Nanobody substitutions against a CHORD domain-containing protein

Target, a CHORD domain-containing protein from Hexapoda (possibly one domain of it): MPTMVVCYNRGCGQSFDPQNNNEDCVHHPGVPFFHDAYKGWSCCNKKSVDFTEFLNIKGCTRGLHSNEKPPEPEKRKEDSSLTEDARLRQR

Starting nanobody, numbered sequentially along the chain: QVQLVESGGGLVQPGGSLRLSCAASGFTISNANLAWFRQAPGKEREGVSWLLPLIGFITYVDSVKDRFTISRHNANNTVYLQMNMLKPEDTAIYYCAAGIYHYSGGTRDATLYWGQGTQVTVSS

Predicted structure:
């Protein structure tokens, strides 16, 4: 079984082989925003009111996949079972 | 087969707490786009909380901020919603949802899968 890792480029999420990486990663270099029922991306200002449509907003940038996780936002010091805190502010 | 099964709902007094669980099968939640929705009687279904682990993004609708916490336990393939300081207006059927990307023919599209829901009732 080849070693597959997850792509952490926002909006991609594909599994890829880091030894056979290619430029088929279509992603968003910006950050997501959820504001006034709109869900969108800061890098291209594409947005939707529907969560499924938001998930299907195509990336505005093409490049190589990356397995480097983005920096985790500061979170409430608590739940060891949580992954990230929602305090990733919409501001 | 993708399946989401919610549990943990019930009747609770105002100010109380509940923890909802959503057991997932047919996919691994570690890379999935996860959400909780709710539908109160006579109202449209609304998003409550979102957890998008691949982009490090968690957020909540304003009405539940600081009271609800979405989380997950990847080893058990389970998503949670901890609900504290419950109010009568939180009364609803709560649905777990997962957005899963499917790769077919060079195209990537997300499909949103839903659980059957669990009833939460906040009443004296």
């Amino acid at each position: 079984m080849p070693t597959m890792v997850v792509c952490y480029n926002r909006g991609c999420g594909q599994s890829f082989d880091p030894q056979n990486n290619n430029e088929d990663c279509v992603h968003h270099p910006g950050v997501p925003f959820f504001h006034d029922a709109y869900k969108g991306w800061s890098c291209c200002n594409k947005k939707s009111v529907d969560f499924t449509e938001f998930l299907n907003i195509k990336g505005c940038t093409r490049g190589l996949h990356s397995n480097e996780k983005p920096p985790e936002p500061e979170k409430r010091k608590e739940d060891s079972s949580l992954t990230e805190d929602a305090r990733l502010r919409q501001r | 087969q993708v399946q989401l099964v919610e549990s943990g709902g019930g009747l609770v007094q105002p100010g109380g707490s509940l923890r909802l669980s959503c057991a997932a099968s047919g996919f691994t939640i570690s890379n999935a786009n996860l959400a909780w929705f709710r539908q109160a009687p006579g109202k449209e279904r609304e998003g409550v909380s979102w957890l998008l682990p691949l982009i490090g993004f968690i957020t909540y609708v304003d009405s539940v901020k600081d009271r609800f916490t979405i989380s997950r336990h990847n080893a058990n393939n389970t998503v949670y919603l901890q609900m504290n300081m419950l109010k009568p207006e939180d009364t609803a059927i709560y649905y777990c949802a997962a957005g899963i990307y499917h790769y077919s023919g060079g195209t990537r599209d997300a499909t949103l899968y839903w659980g059957q829901g669990t009833q939460v009732t906040v009443s004296s």

Nothing here was measured experimentally; all structures and binding outcomes were computational predictions.

1. G106R, in the binder's CDR3, made no appreciable difference to predicted binding. Neither glycine nor arginine held a steady contact with the target, so although the pose shifted, the long cationic side chain apparently found no partner. The starting design remained the parent, the design on which the next round was built.

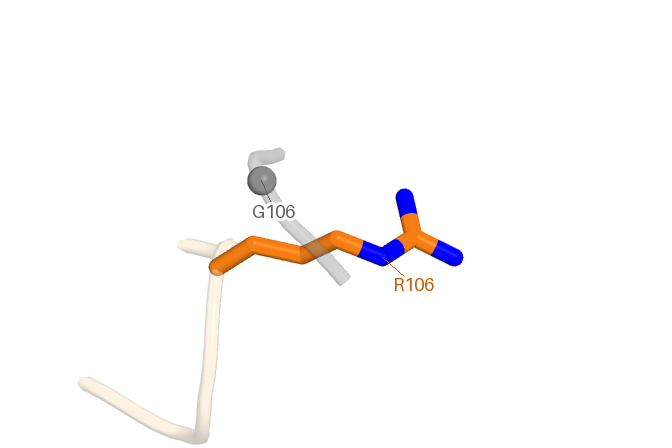
G106R is shown with the old side chain in gray and the new in orange; target residues, blue in close-ups, are too distant to appear here. Dashes in these pictures mark polar contacts in a single prediction; a bond that most other predictions lack is treated as absent in the text.

2. D109E, also in CDR3, performed on par with the parent in silico. Both acids only grazed target Asn56. In the shifted pose, binder Ile58 met target Pro73 and binder Arg108 met target Gly11, but these additions brought no net benefit and the substitution was not kept.

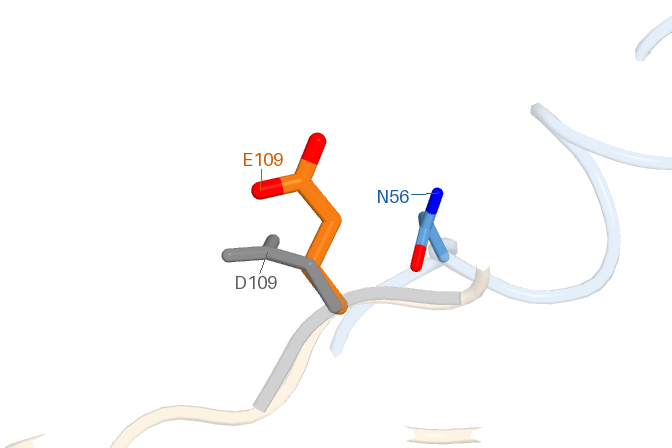
D109E is shown beside target Asn56, with the old binder laid onto the new pose.

3. L52F in CDR2, together with R108Y in CDR3, gave a far poorer predicted binder. Binder Leu52 had rested against target Phe51, while binder Arg108 had brushed target Cys12, Val26, Asn56 and Lys58. The variant could not be placed reliably and was dropped. Crowding at 52 and loss of the flexible cation at 108 were both plausible causes.

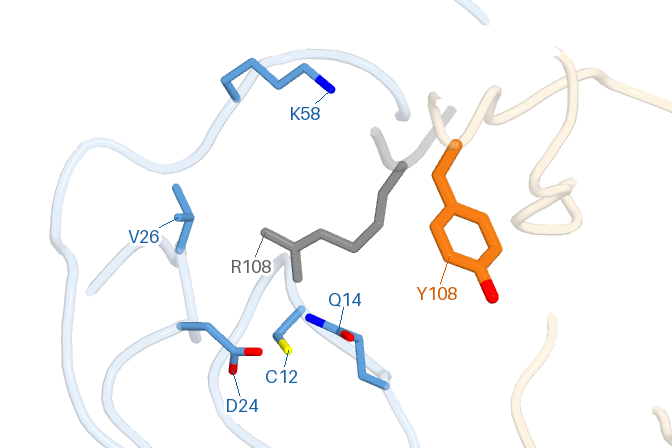
R108Y is laid onto the earlier pose, near target Cys12, Gln14, Asp24, Val26 and Lys58.

4. The CDR2 pair P53F and I58N left predicted binding about the same. Neither original residue had a steady contact. The new phenylalanine reached target Tyr8, while the asparagine stayed unengaged. As the pose moved, binder Leu52 gained target Pro32 and Phe54, and binder Arg108 gained target Gly11. The extra packing gave no advantage, so the parent stayed.

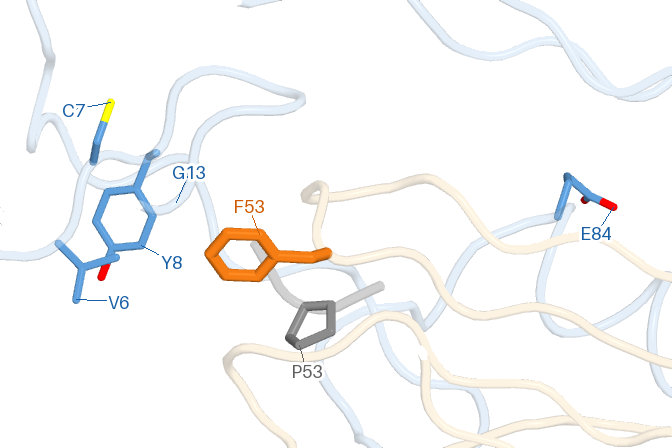
P53F is shown with target Val6, Cys7, Tyr8, Gly13 and Glu84.

5. N33F, in CDR1, underperformed the parent in silico. The asparagine had packed against target Leu55, and with phenylalanine no dependable pose emerged. A hydrophobic ring might seem a natural partner for leucine, but it may have been too bulky for this space. Asparagine was retained.

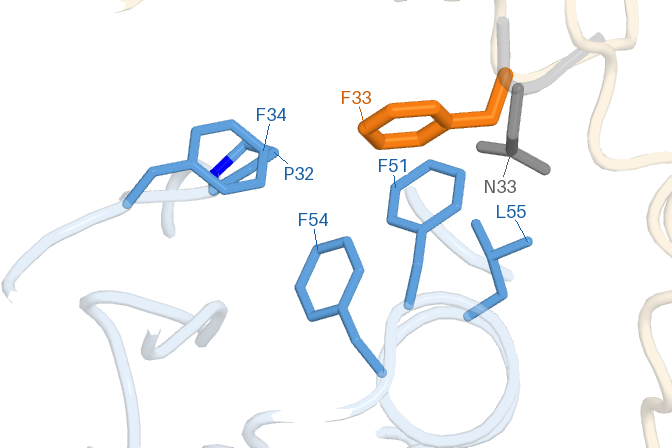
N33F is shown with target Pro32, Phe34, Phe51, Phe54 and Leu55.

6. N33E, at the same position, outperformed the parent in silico. Glutamate still lay against target Leu55, but the pose shifted. Binder Ile55 traded its packing on target Arg10 for Phe54, binder Arg72 formed a salt bridge with target Asp85, and binder Arg108 settled against target Gly11. Binder Leu54 left target Tyr8, and binder Tyr101 lost its hydrogen bond to the target Leu55 backbone. The benefit probably came from this wider rearrangement. This variant became the parent.

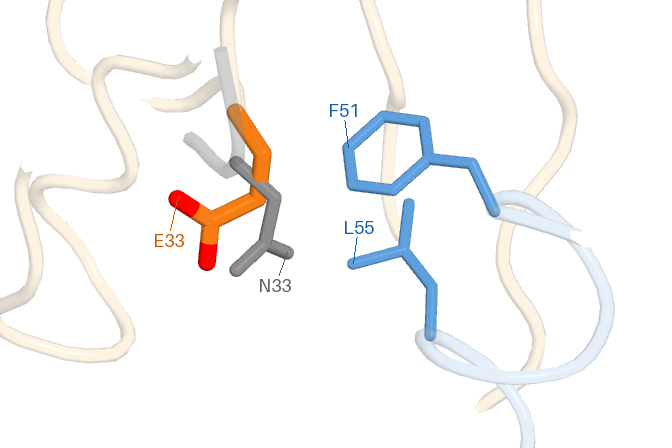
N33E is shown beside target Phe51 and Leu55.

7. D109Y was expected neither to help nor to hurt. In the new parent, binder Asp109 formed a salt bridge with target Lys58, whereas tyrosine merely skimmed target Asn56 in a shifted pose. The ion pair seemed to be worth little, as is common when water competes for the charges. The parent was unchanged.

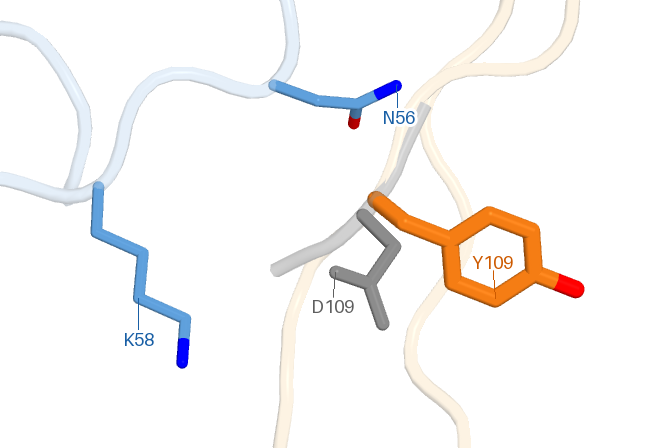
D109Y is shown with target Asn56 and Lys58.

8. F57N, in CDR2, produced a poorer predicted binder. The phenylalanine had spanned target Pro32 and Phe34, while asparagine, in an altered pose, reached only Pro32. A small polar amide presumably could not replace the ring over this nonpolar surface, and the substitution was discarded.

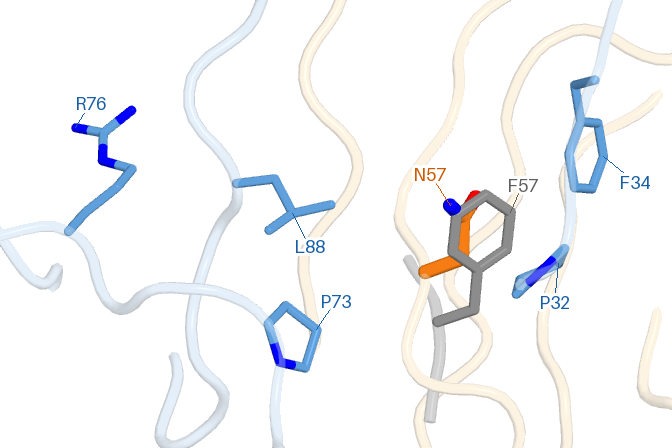
F57N is shown with target Pro32, Phe34, Pro73, Arg76 and Leu88.

9. I55G combined with G106Y underperformed by a wide margin in silico. Binder Ile55 had nestled against target Pro32, Trp41 and Phe54, with a backbone hydrogen bond to Arg10. The backbone of binder Gly106 had bonded to target Gln14. No reliable pose remained, and the pair was dropped. Removing a hydrophobic anchor was a likely cause, though tyrosine could also have disturbed CDR3.

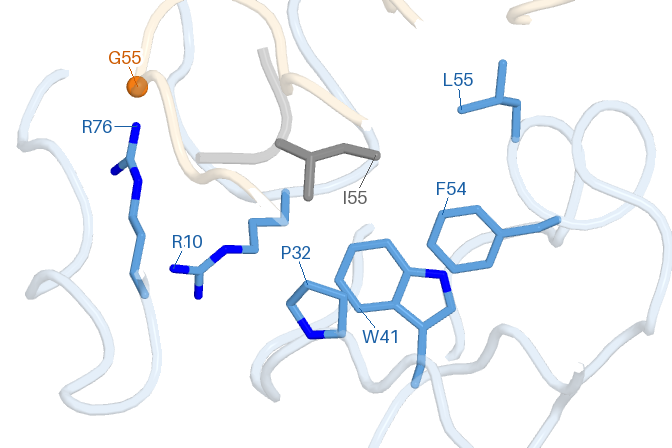
I55G is laid onto the earlier pose, near target Arg10, Pro32, Trp41 and Phe54.

10. R108W was expected to hurt binding severely. Binder Arg108 had lain against target Gly11 and hydrogen-bonded to its backbone, but the tryptophan variant had no trustworthy pose. A rigid indole probably could not reproduce the reach and hydrogen-bonding geometry of arginine, which was retained.

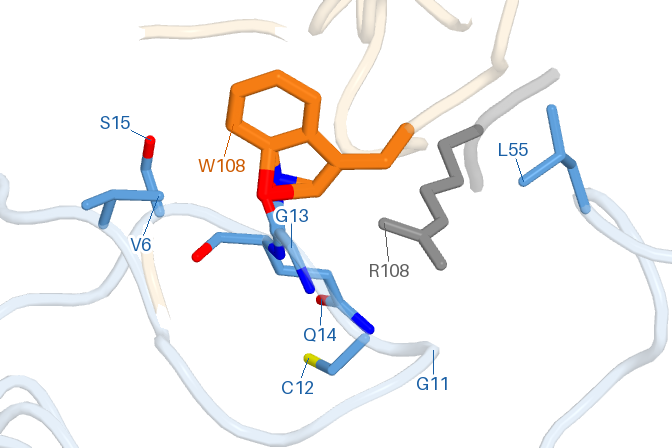
R108W is shown with target Gly11, Cys12, Gly13, Gln14 and Leu55.

11. I55V with I58E made a much poorer predicted binder, and neither was kept. Valine shortened the side chain that had touched target Pro32, Trp41 and Phe54, while glutamate put a charge at a position with no steady contact. Without a credible pose, looser packing could not be told apart from an unfavorable effect of the acid.

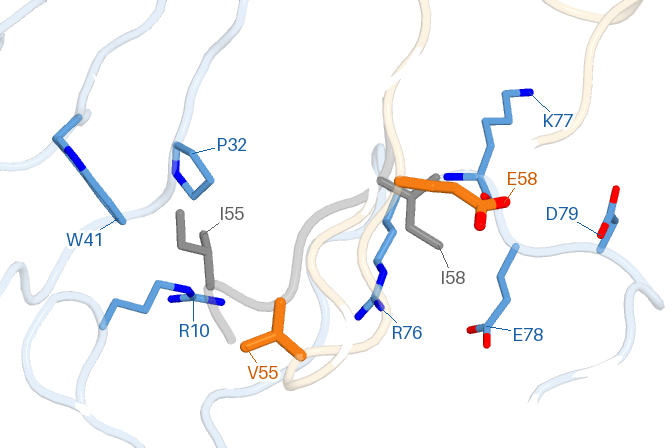
I55V and I58E are laid onto the earlier pose, near target Arg10, Pro32, Trp41 and Arg76 through Asp79.

12. A110G, in CDR3, greatly underperformed the parent in silico. The alanine had packed against target Leu55 and made a backbone hydrogen bond to target Asn56. Deleting its methyl group left the complex without a well-defined pose, perhaps because glycine both removed packing and loosened the loop. Alanine stayed.

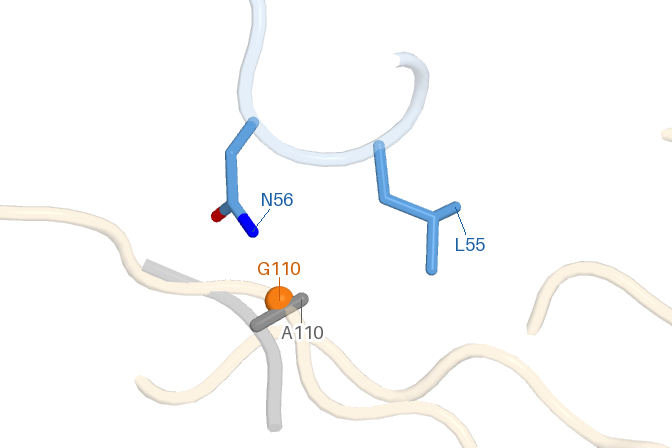
A110G is shown beside target Leu55 and Asn56.

13. R108G yielded a far poorer predicted binder and was set aside. Glycine had no side chain to take over the arginine's contacts with target Gly11, and no convincing pose was found. Since both a large aromatic and the smallest residue had fared badly here, the arginine's own interactions seemed to matter, beyond any question of crowding.

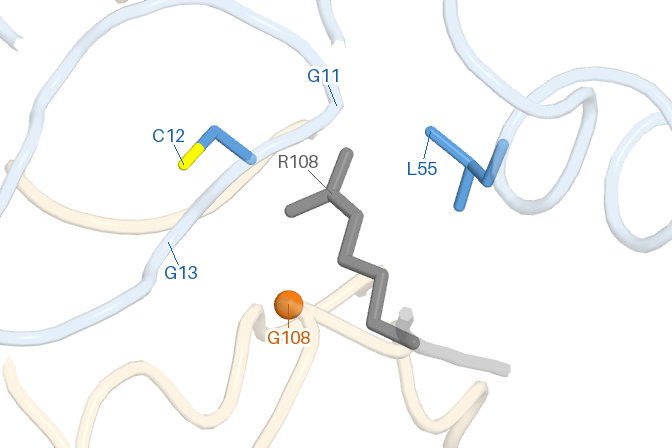
R108G is shown with target Gly11, Cys12, Gly13 and Leu55.

14. W50V plus I55Y, both in CDR2, was expected to hurt a great deal. Binder Trp50 had covered target Phe34, Lys39 and Phe51, and binder Ile55 had fitted against target Pro32, Trp41 and Phe54. The variant could not be positioned with confidence and was rejected. Valine may have covered too little, tyrosine may have needed too much room, or both.

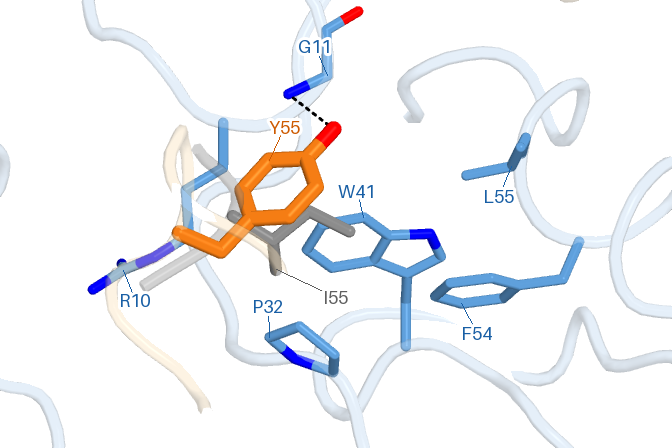
I55Y is shown with target Arg10, Pro32, Trp41 and Phe54.

15. T59S together with G106R gave a better predicted binder. Serine kept the threonine's contact with target Phe34. Arginine kept the backbone hydrogen bond to target Gln14, though it sat near the like-charged target Arg62. With a shift in pose, binder Ile55 regained packing on target Arg10, while binder Arg72 lost its salt bridge to target Asp85. These mixed changes did not clearly explain the gain, and G106R had been tested alone only on a different parent, so neither substitution could take the credit. Both were carried forward.

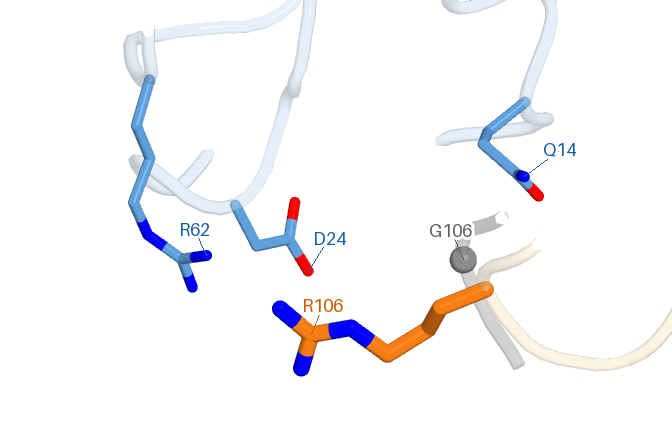
G106R is shown with target Gln14, Asp24 and Arg62.

16. P53M roughly matched the new parent in silico. Unlike proline, methionine reached target Glu72, which also hydrogen-bonded to binder Asn74 in the shifted pose. Binder Arg106 was no longer close to target Arg62. As in round 4, a new contact from position 53 brought no clear benefit, and proline was retained.

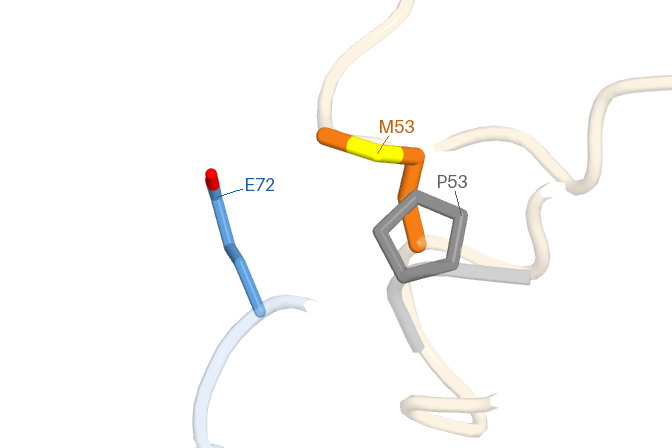
P53M is shown beside target Glu72, with the old binder laid onto the new pose.

17. D109L was predicted to be about neutral. The pose moved, the salt bridge to target Lys58 gave way to a glancing contact with target Asn56, and binder Ile58 lost its packing against target Pro73. This again suggested that the charge at 109 was dispensable. The parent stood.

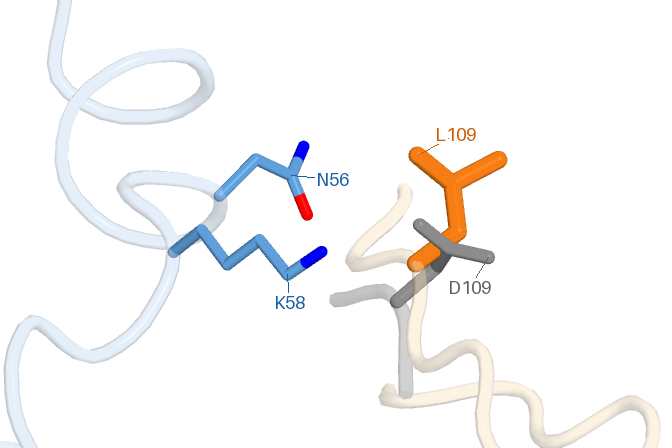
D109L is shown with target Asn56 and Lys58.

18. F57V paired with G105K underperformed in silico. Valine still touched target Pro32 and Phe34, whereas lysine lost the glycine's faint contact with target Gln14. In the shifted pose, binder Leu52 gained target Phe34, but binder Ile55 stopped packing on target Arg10 and binder Asp62 approached the like-charged target Asp36. Loss of the ring would fit round 8, although the lysine could have contributed. Neither was kept.

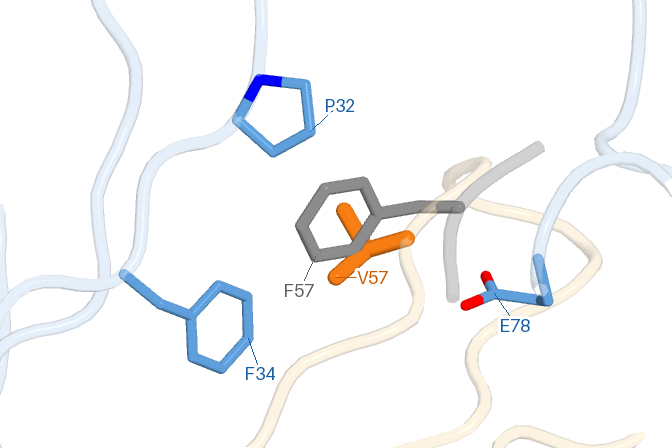
F57V is shown with target Pro32, Phe34 and Glu78.

19. I55L outperformed the parent in silico and was kept. Like isoleucine, leucine made a backbone hydrogen bond to target Arg10 and packed against target Arg10, Pro32, Trp41 and Phe54. The unchanged contacts did not explain the gain; moving the side chain's branch point away from the backbone may have eased the fit.

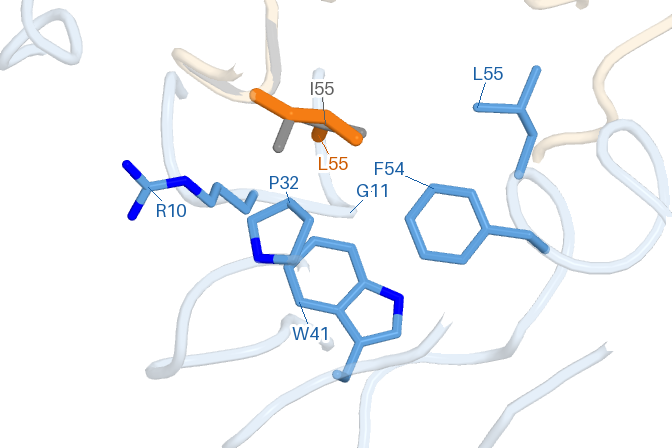
Binder substitution I55L is shown with target Arg10, Gly11, Pro32, Trp41, Phe54 and Leu55.

The best design carried N33E, I55L, T59S and G106R. It was a far better predicted binder than the start, although its modelled interface was only moderately confident.

Final sequence: QVQLVESGGGLVQPGGSLRLSCAASGFTISNAELAWFRQAPGKEREGVSWLLPLLGFISYVDSVKDRFTISRHNANNTVYLQMNMLKPEDTAIYYCAAGIYHYSGRTRDATLYWGQGTQVTVSS

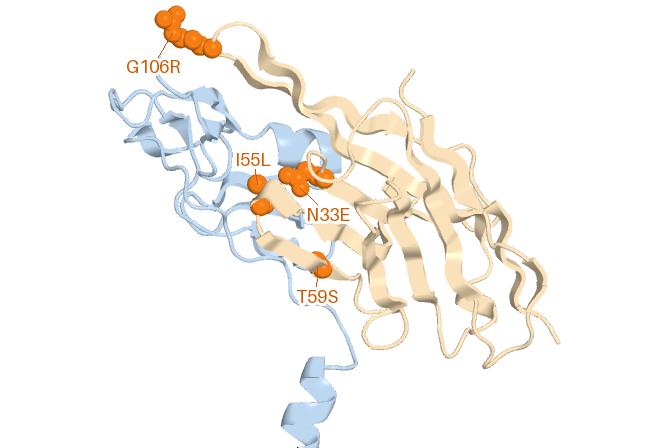
The final complex is shown with the target in pale blue, the binder in pale orange and the side chains that differ from the start as orange spheres.

Overall, the predictions favored hydrophobic coverage of the target's aromatic-rich helix and strands. Binder Ala35, Phe37, Trp50, Leu52 and Leu112 gathered around target Phe51, while binder Trp50, Phe57 and Ser59 covered target Phe34. At binder position 57 they favored the aromatic ring, which in the final model also touched target Pro32 and Phe33. At binder position 55 they favored a medium-sized aliphatic residue, with leucine ahead of isoleucine, facing target Arg10, Pro32, Trp41 and Phe54.

Around target Leu55, the predictions favored glutamate at binder position 33 over asparagine, and asparagine over phenylalanine. They also favored alanine at 110, whose backbone bonded to target Asn56, and arginine at 108, which in the final model hydrogen-bonded to the backbones of target Gly11 and Leu55. Binder Tyr103 added packing against target Gly13 and Gln14. Ser59 and Arg106 were supported only as a pair.

The clearest binder changes to avoid were phenylalanine at 33, asparagine at 57, tryptophan or glycine at 108, and glycine at 110. Shrinking Trp50, enlarging Leu52, or putting glycine, valine or tyrosine at 55 also looked risky, but each was tested only alongside another substitution. Positions 53 and 109 tolerated varied side chains, and neither an added contact nor a salt bridge there was enough to make a better predicted binder.